The starting design is a 90-residue helical minibinder aimed at a hemerythrin family protein from Solidesulfovibrio magneticus. It has no reliably modelled position on that target. All structures and outcomes here are computed, and none comes from a measurement.

Target sequence: MPIAQWDDYLSVGHSKIDSQHERLFVCINKLQDSIEKEYFLGDLRVLLVDLYRYARYHFSEEESLMRSSGYPMLNEHISSHNDFLVSIDRFIVDERLDSMSLRVDVITFLVTWIMNHIPYVDQNFFMYLKSQEI

Starting binder: QNLIEEILELLRYFRELMRELPEKGKNPSQEDAESIVRIFIDAVRRTSEVEEAIEYFIEDIKEEFPENEDLVDFITQFSEDFLRDREEAQ

Predicted structure:
Amino acid sequence: MPIAQWDDYLSVGHSKIDSQHERLFVCINKLQDSIEKEYFLGDLRVLLVDLYRYARYHFSEEESLMRSSGYPMLNEHISSHNDFLVSIDRFIVDERLDSMSLRVDVITFLVTWIMNHIPYVDQNFFMYLKSQEI
Amino acid sequence: QNLIEEILELLRYFRELMRELPEKGKNPSQEDAESIVRIFIDAVRRTSEVEEAIEYFIEDIKEEFPENEDLVDFITQFSEDFLRDREEAQ
Repeated sequence: MPIAQWDDYLSVGHSKIDSQHERLFVCINKLQDSIEKEYFLGDLRVLLVDLYRYARYHFSEEESLMRSSGYPMLNEHISSHNDFLVSIDRFIVDERLDSMSLRVDVITFLVTWIMNHIPYVDQNFFMYLKSQEI
Repeated sequence: QNLIEEILELLRYFRELMRELPEKGKNPSQEDAESIVRIFIDAVRRTSEVEEAIEYFIEDIKEEFPENEDLVDFITQFSEDFLRDREEAQ
């Protein structure tokens, strides 16, 4: 059973951003599959580098929307995005690379970060954006 | 393998908890949600055993949010229900 199942409550009401969030879930599900099957599905470093690059792109899209709207909490949101990227960088250089214990730490981080960030942090911005439309 | 199953079950627990919080009108602030995440990660790092990790999590939630009885009561009841359902499924 996939841990990172997309659910309508995760939608922020923006089709492009929602699609990007769903792609982050694909990364989590790939990691879960590698853990459950005990097969090496690929280099964990490759997965983390791809995740880092995609997350930077996604964060840039969100921050651009926030900047253009004058979102008051822009700097706090940027800080959260930077903390995520720092954490991924730390995993990439972890001496345990491609071990089961590191895979568990990575999936724990990703799941807990996403389940906080999307419904509580991103949702606040998109509610602000909708309030500006009137 | 059993370790893996315990970790994945703990992550499922947390996913459902965070899903339920806004629906039950407990909608924590962004800062409070970040604290809840940190506390959960710390609990999982102390032990991967589901019942023990959830007990550590509840204890630390009570210490972090002493003035928010509604949040603490919800998390406690949610956790008791989760653990009961887990036992019955076995």

## Design 1: L3M and I4F

Scoring L3M with I4F against the target places the pair above the starting sequence in predicted binding. Both sit in binder helix 1, which now has a defined position. M3 makes no consistent contact, while F4 rests against target Q32, I35, E36, V104 and I107. An aromatic ring plausibly suits this partly hydrophobic patch, but the effects of the two substitutions cannot be separated. Both enter the parent sequence, the best design so far.

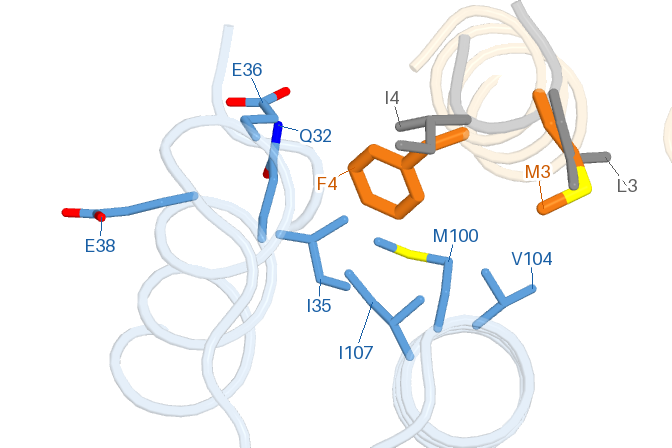
I4F and L3M near target Q32, I35, E36, M100, V104 and I107, with old side chains gray, new ones orange and target residues blue. Throughout, dashed lines are the polar contacts of just the one model drawn; only those that persist from model to model count as bonds in the text.

## Design 2: S48L

The S48L variant's predicted affinity sinks far below the parent sequence's. Binder S48 lies in a loop with no consistent target contact, yet with leucine the binder's placement becomes uncertain. The contacts do not explain this, and serine stays.

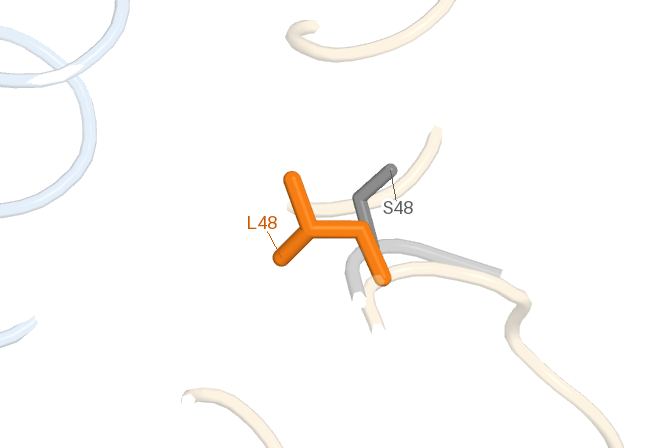
S48L, with no target residue close enough to draw.

## Design 3: R19K

For R19K, the prediction is an improvement. In binder helix 1, arginine forms a salt bridge with target D7 and leans against target Y9, and lysine does the same. Both offer a positive charge on a long stalk, so the contacts leave the preference unexplained. K19 joins the parent sequence.

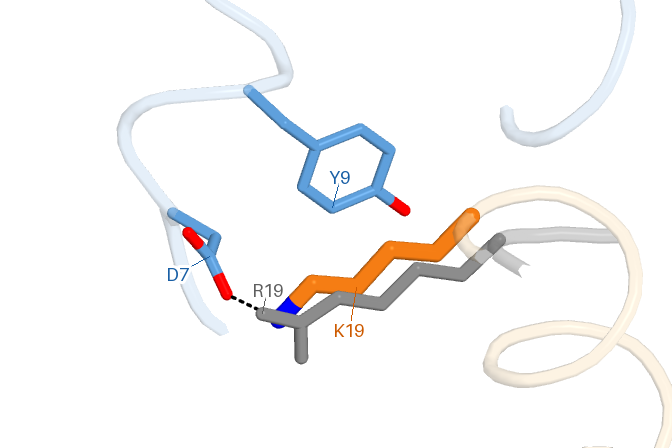
R19K beside target D7 and Y9.

## Design 4: E34A

E34A in the binder is predicted to weaken binding greatly. E34, in helix 2, only grazes target N116, but cutting it back to alanine leaves the complex without a dependable arrangement. So faint a contact hardly accounts for the loss. The parent sequence keeps glutamate.

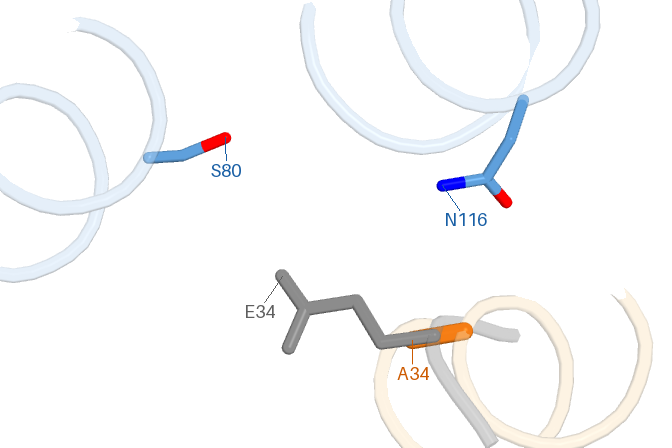
E34A near target S80 and N116.

## Design 5: E34W

Adding E34W to the binder should make binding much weaker. The light touch on target N116 again gives way to an uncertain placement, and tryptophan is dropped. Since a small and a bulky side chain both fare badly, the missing carboxylate may matter more than size.

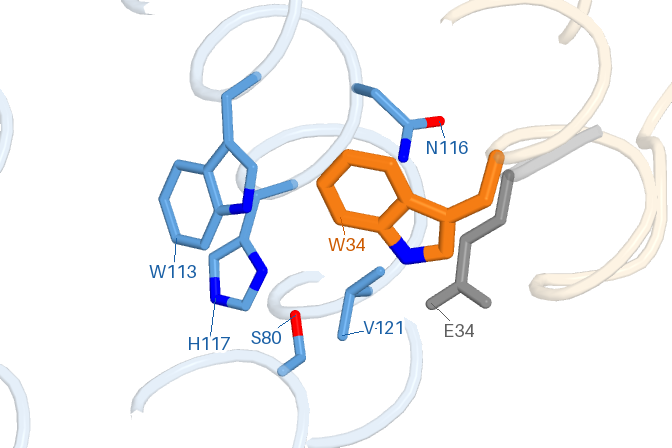
E34W near target S80, W113, N116, H117 and V121.

## Design 6: F4S and E34K

Scoring F4S with E34K places the pair far below the parent sequence in predicted binding, and no clear binding position remains. Serine removes the ring that covers target I35, E36, V104 and I107, while lysine reverses the binder's charge near target N116. Either could be responsible, and neither is kept.

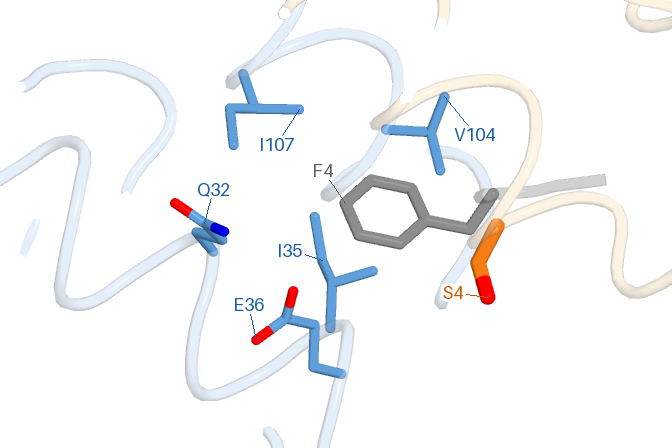
F4S near target Q32, I35, E36, V104 and I107.

## Design 7: L11R

The L11R variant's affinity is expected to fall far below the parent sequence's. L11, in binder helix 1, nestles against target I3, T108 and V111. With arginine the binder no longer docks convincingly, probably because a long, charged side chain is costly to bury on this largely nonpolar surface. Leucine stays.

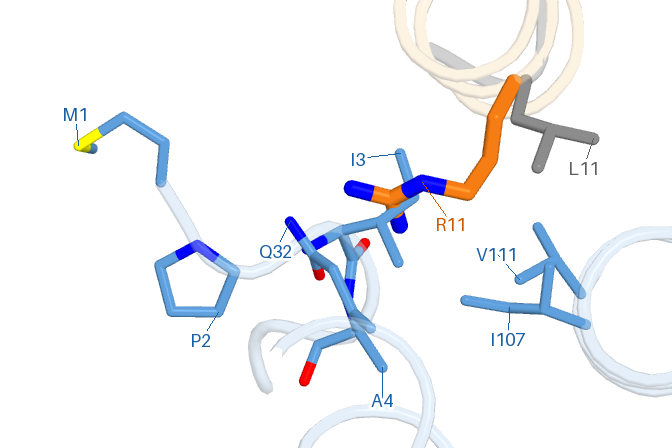
L11R, with the variant laid onto the earlier design's pose, near target I3, I107 and V111.

## Design 8: Q1I and F4L

For Q1I with F4L, the prediction is a setback. At the binder's tip, Q1 brushes target I35, E38 and M100, whereas I1 brushes only E38. L4 retains just I35 out of the phenylalanine's partners, target I35, E36, V104 and I107.

Elsewhere, binder L11 gains target I107 and binder V37 gains target T112, while binder L8 loses target Q32. Reduced coverage at position 4 is a plausible cause, though Q1I may contribute. Both substitutions are dropped.

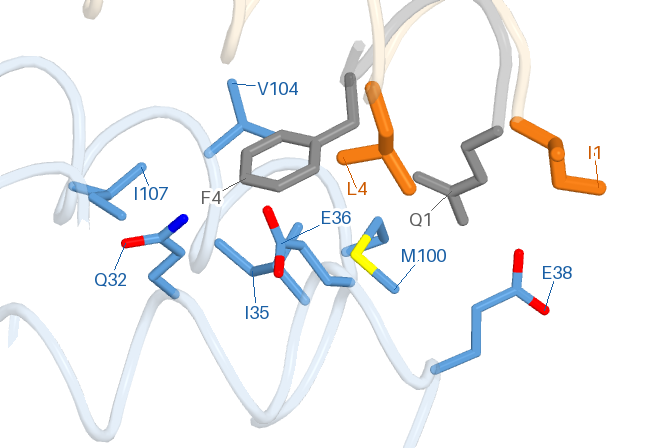
F4L and Q1I near target I35, E36, E38, M100, V104 and I107.

## Design 9: L11V

L11V in the binder is predicted to weaken binding sharply. Leucine's contacts with target I3, T108 and V111 give way to an unresolved interface. Valine is nonpolar too, but it is shorter and less favorable in a helix. Taken with L11R, this suggests the site needs leucine's shape as well as its hydrophobicity, and L11 remains.

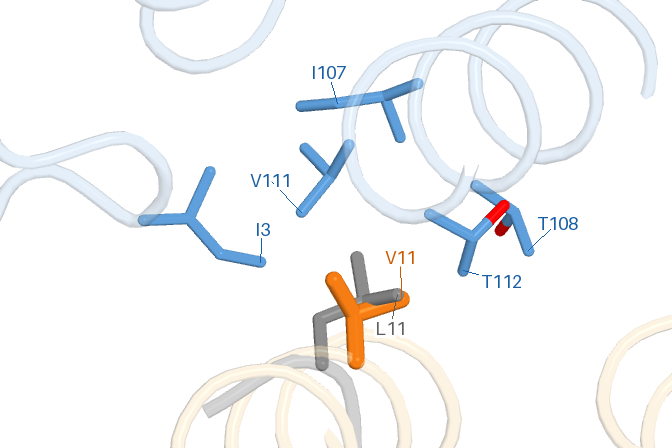
L11V near target I3, I107, T108, V111 and T112.

## Design 10: Q30N

Adding Q30N to the binder should make binding far weaker. Q30, in helix 2, lies against target V121, and with asparagine the binder has no trustworthy placement. The amide survives but sits one methylene closer to the backbone, so reach may be what matters. Glutamine stays.

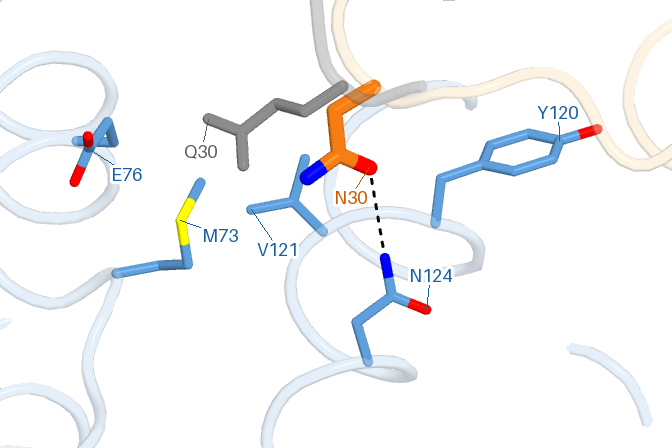
Q30N near target Y120, V121 and N124.

## Design 11: P22K

Scoring P22K places it far above the parent sequence in predicted binding. In binder helix 1, proline simply rests on target Y120. Lysine contacts both target P119 and Y120, hydrogen bonds to the backbone of P119, and bonds to Y120 through its own backbone. Neighboring binder E23 also gains contact with target Y9.

Proline has no hydrogen bond donor and restricts the backbone, so the gain likely comes from new polar bonds and a more accommodating local shape. K22 is carried forward.

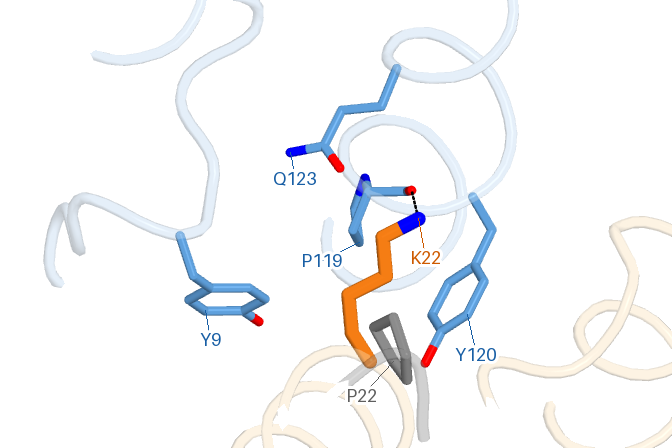
P22K near target Y9, P119, Y120 and Q123.

## Design 12: E34D

The E34D variant's predicted affinity stays about level with the parent sequence's. Aspartate turns the faint contact with target N116 into a hydrogen bond, with no clear benefit, so E34 stays. Of the replacements tried at this binder position, only the acidic one holds up, which suggests the negative charge is the useful feature.

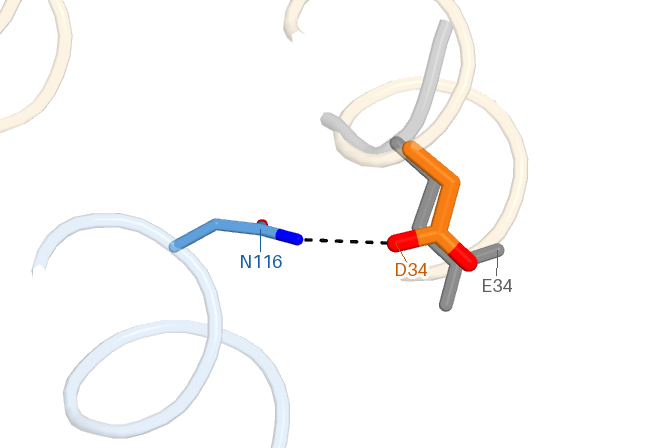
E34D beside target N116.

## Design 13: K19V

For K19V, the prediction is a large setback. Valine still touches target Y9 but cannot form the salt bridge with target D7. Other binder contacts shift too: F4 trades target E36 and I107 for M100, L8 gains target I3 and I35, and M18 loses target N116. Arginine and lysine both supply the bridge, so the lost charge is the likeliest cause. K19 stays.

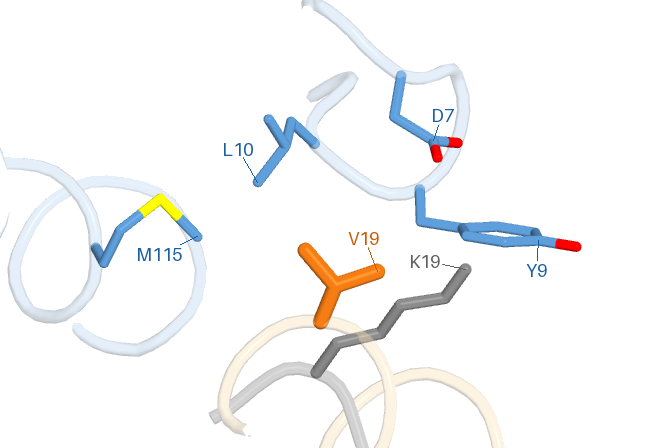
K19V near target D7, Y9, L10 and M115.

## Design 14: I54L

I54L in the binder is predicted to leave binding about as it is. Position 54 is in helix 3, and neither residue makes consistent contact with the target. A swap between similar hydrophobic side chains away from the interface has little to alter, and I54 is retained.

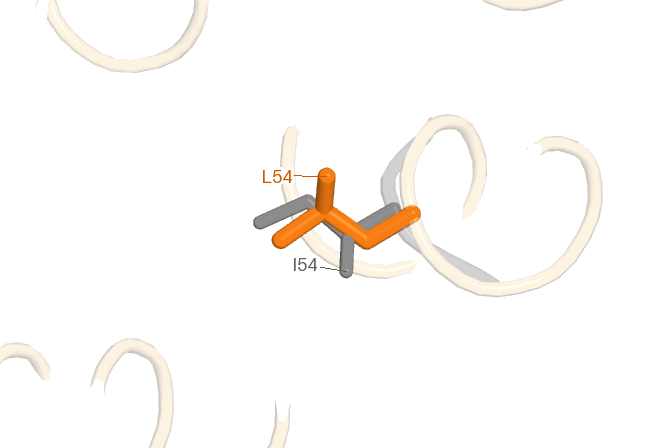
I54L, with no target residue close enough to draw.

## Design 15: I41Q

Adding I41Q to the binder should make binding tighter. In helix 2, isoleucine lies against target T112. Glutamine keeps that contact and adds a hydrogen bond, which probably suits a threonine with both a methyl and a hydroxyl to offer. Binder M3 and R15 gain target M100 and Q5 respectively, while binder F4 loses target V104. Q41 enters the parent sequence.

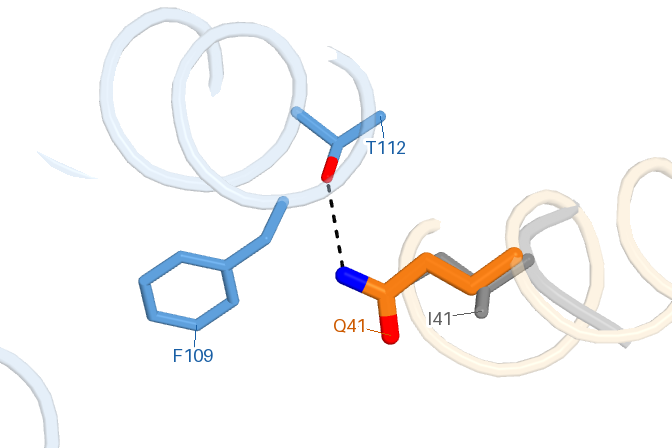
I41Q near target F109 and T112.

## Design 16: N27D

Scoring N27D places it about level with the parent sequence in predicted binding. This binder loop position only skims target Y120 with either side chain. Binder K22 loses a hydrogen bond to target Q123 at no evident cost, suggesting that bond is not essential. N27 stays.

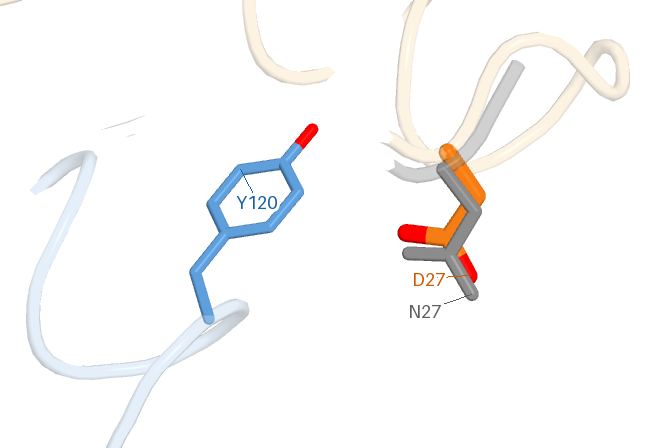
N27D beside target Y120.

## Design 17: I7M and N27M

With I7M and N27M together, predicted affinity sinks below the parent sequence's. In binder helix 1, I7 touches target V104, and M7 reaches target I107 as well. M27 presses on target Y120, which asparagine only skims, while binder P28 loses its contact with that ring. Binder F4 gains target Q32.

The added contacts do not pay off, perhaps because M27 displaces P28 or because flexible methionines are costly to fix in place. Neither substitution can be singled out, and both are dropped.

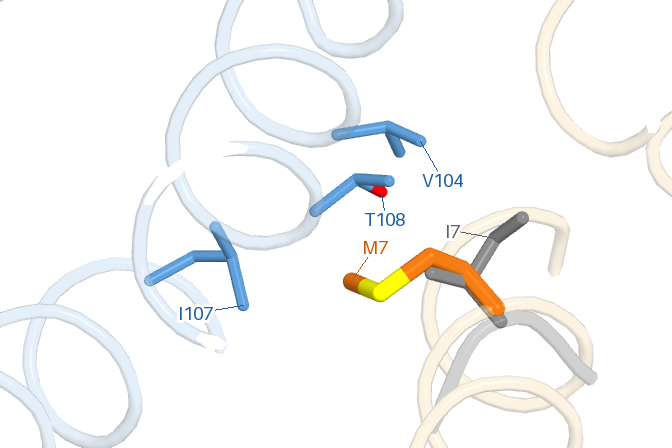
I7M near target V104, I107 and T108.

## Design 18: R45K

For R45K, the prediction is a neutral change. This position in binder helix 2 has no consistent target contact with either residue, and the positive charge is preserved. The parent sequence keeps R45.

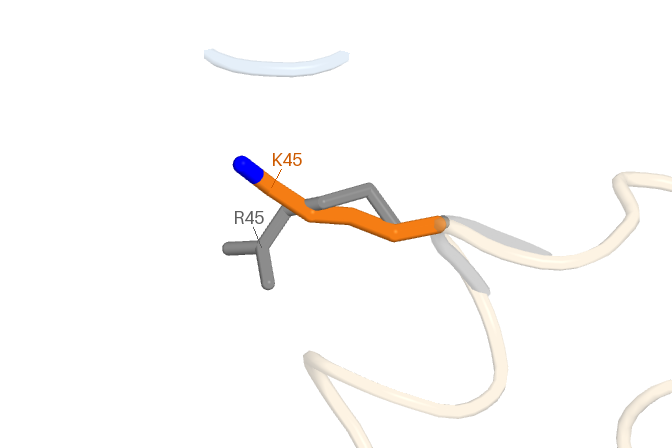
R45K, with no target residue close enough to draw.

## The resulting binder and the target's preferences

The best design overall is design 15, carrying L3M, I4F, R19K, P22K and I41Q. Its predicted binding is far better than the start's, and its interface is modelled with confidence.

Final binder: QNMFEEILELLRYFRELMKELKEKGKNPSQEDAESIVRIFQDAVRRTSEVEEAIEYFIEDIKEEFPENEDLVDFITQFSEDFLRDREEAQ

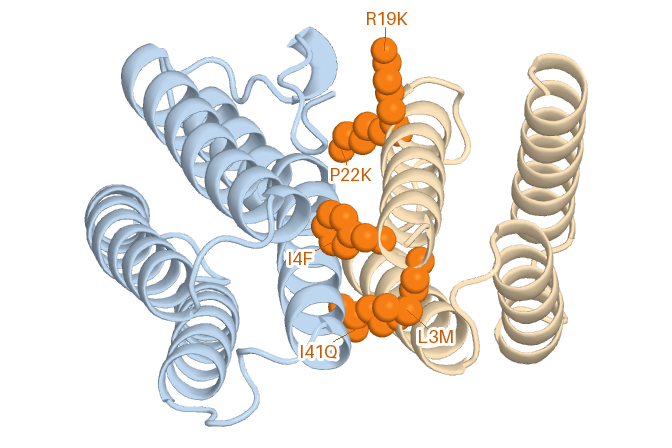
The whole final complex, with the target pale blue, the binder pale orange and side chains that differ from the start as orange spheres.

The predictions favor a binder whose first helix runs from a hydrophobic patch to a more polar one. At the hydrophobic end, binder F4 covers target I35, E36 and I107, and binder L11 fits among target I3, I107, T108 and V111. Binder M3, I7, L8 and F14 extend this surface. Leucine is clearly favored at 11, while the case for a large aromatic at 4 rests on paired substitutions.

Further along, the predictions favor a positive charge at binder position 19 facing target D7, with lysine ahead of arginine. Lysine at 22 supplies hydrogen bonds around target P119 and Y120, and binder M18, P28 and A33 also gather around that tyrosine. On binder helix 2, the favored residues are glutamine at 30 for target V121 and N124, an acid at 34 near target N116, and glutamine at 41 for target T112.

The predictions argue against shortening binder positions 11 or 30, putting a charge at 11, removing the charge at 19 or 34, and leaving proline at 22. Conservative swaps at 27, 45 and 54 make little computed difference, but S48L shows that even a position without target contacts can be sensitive.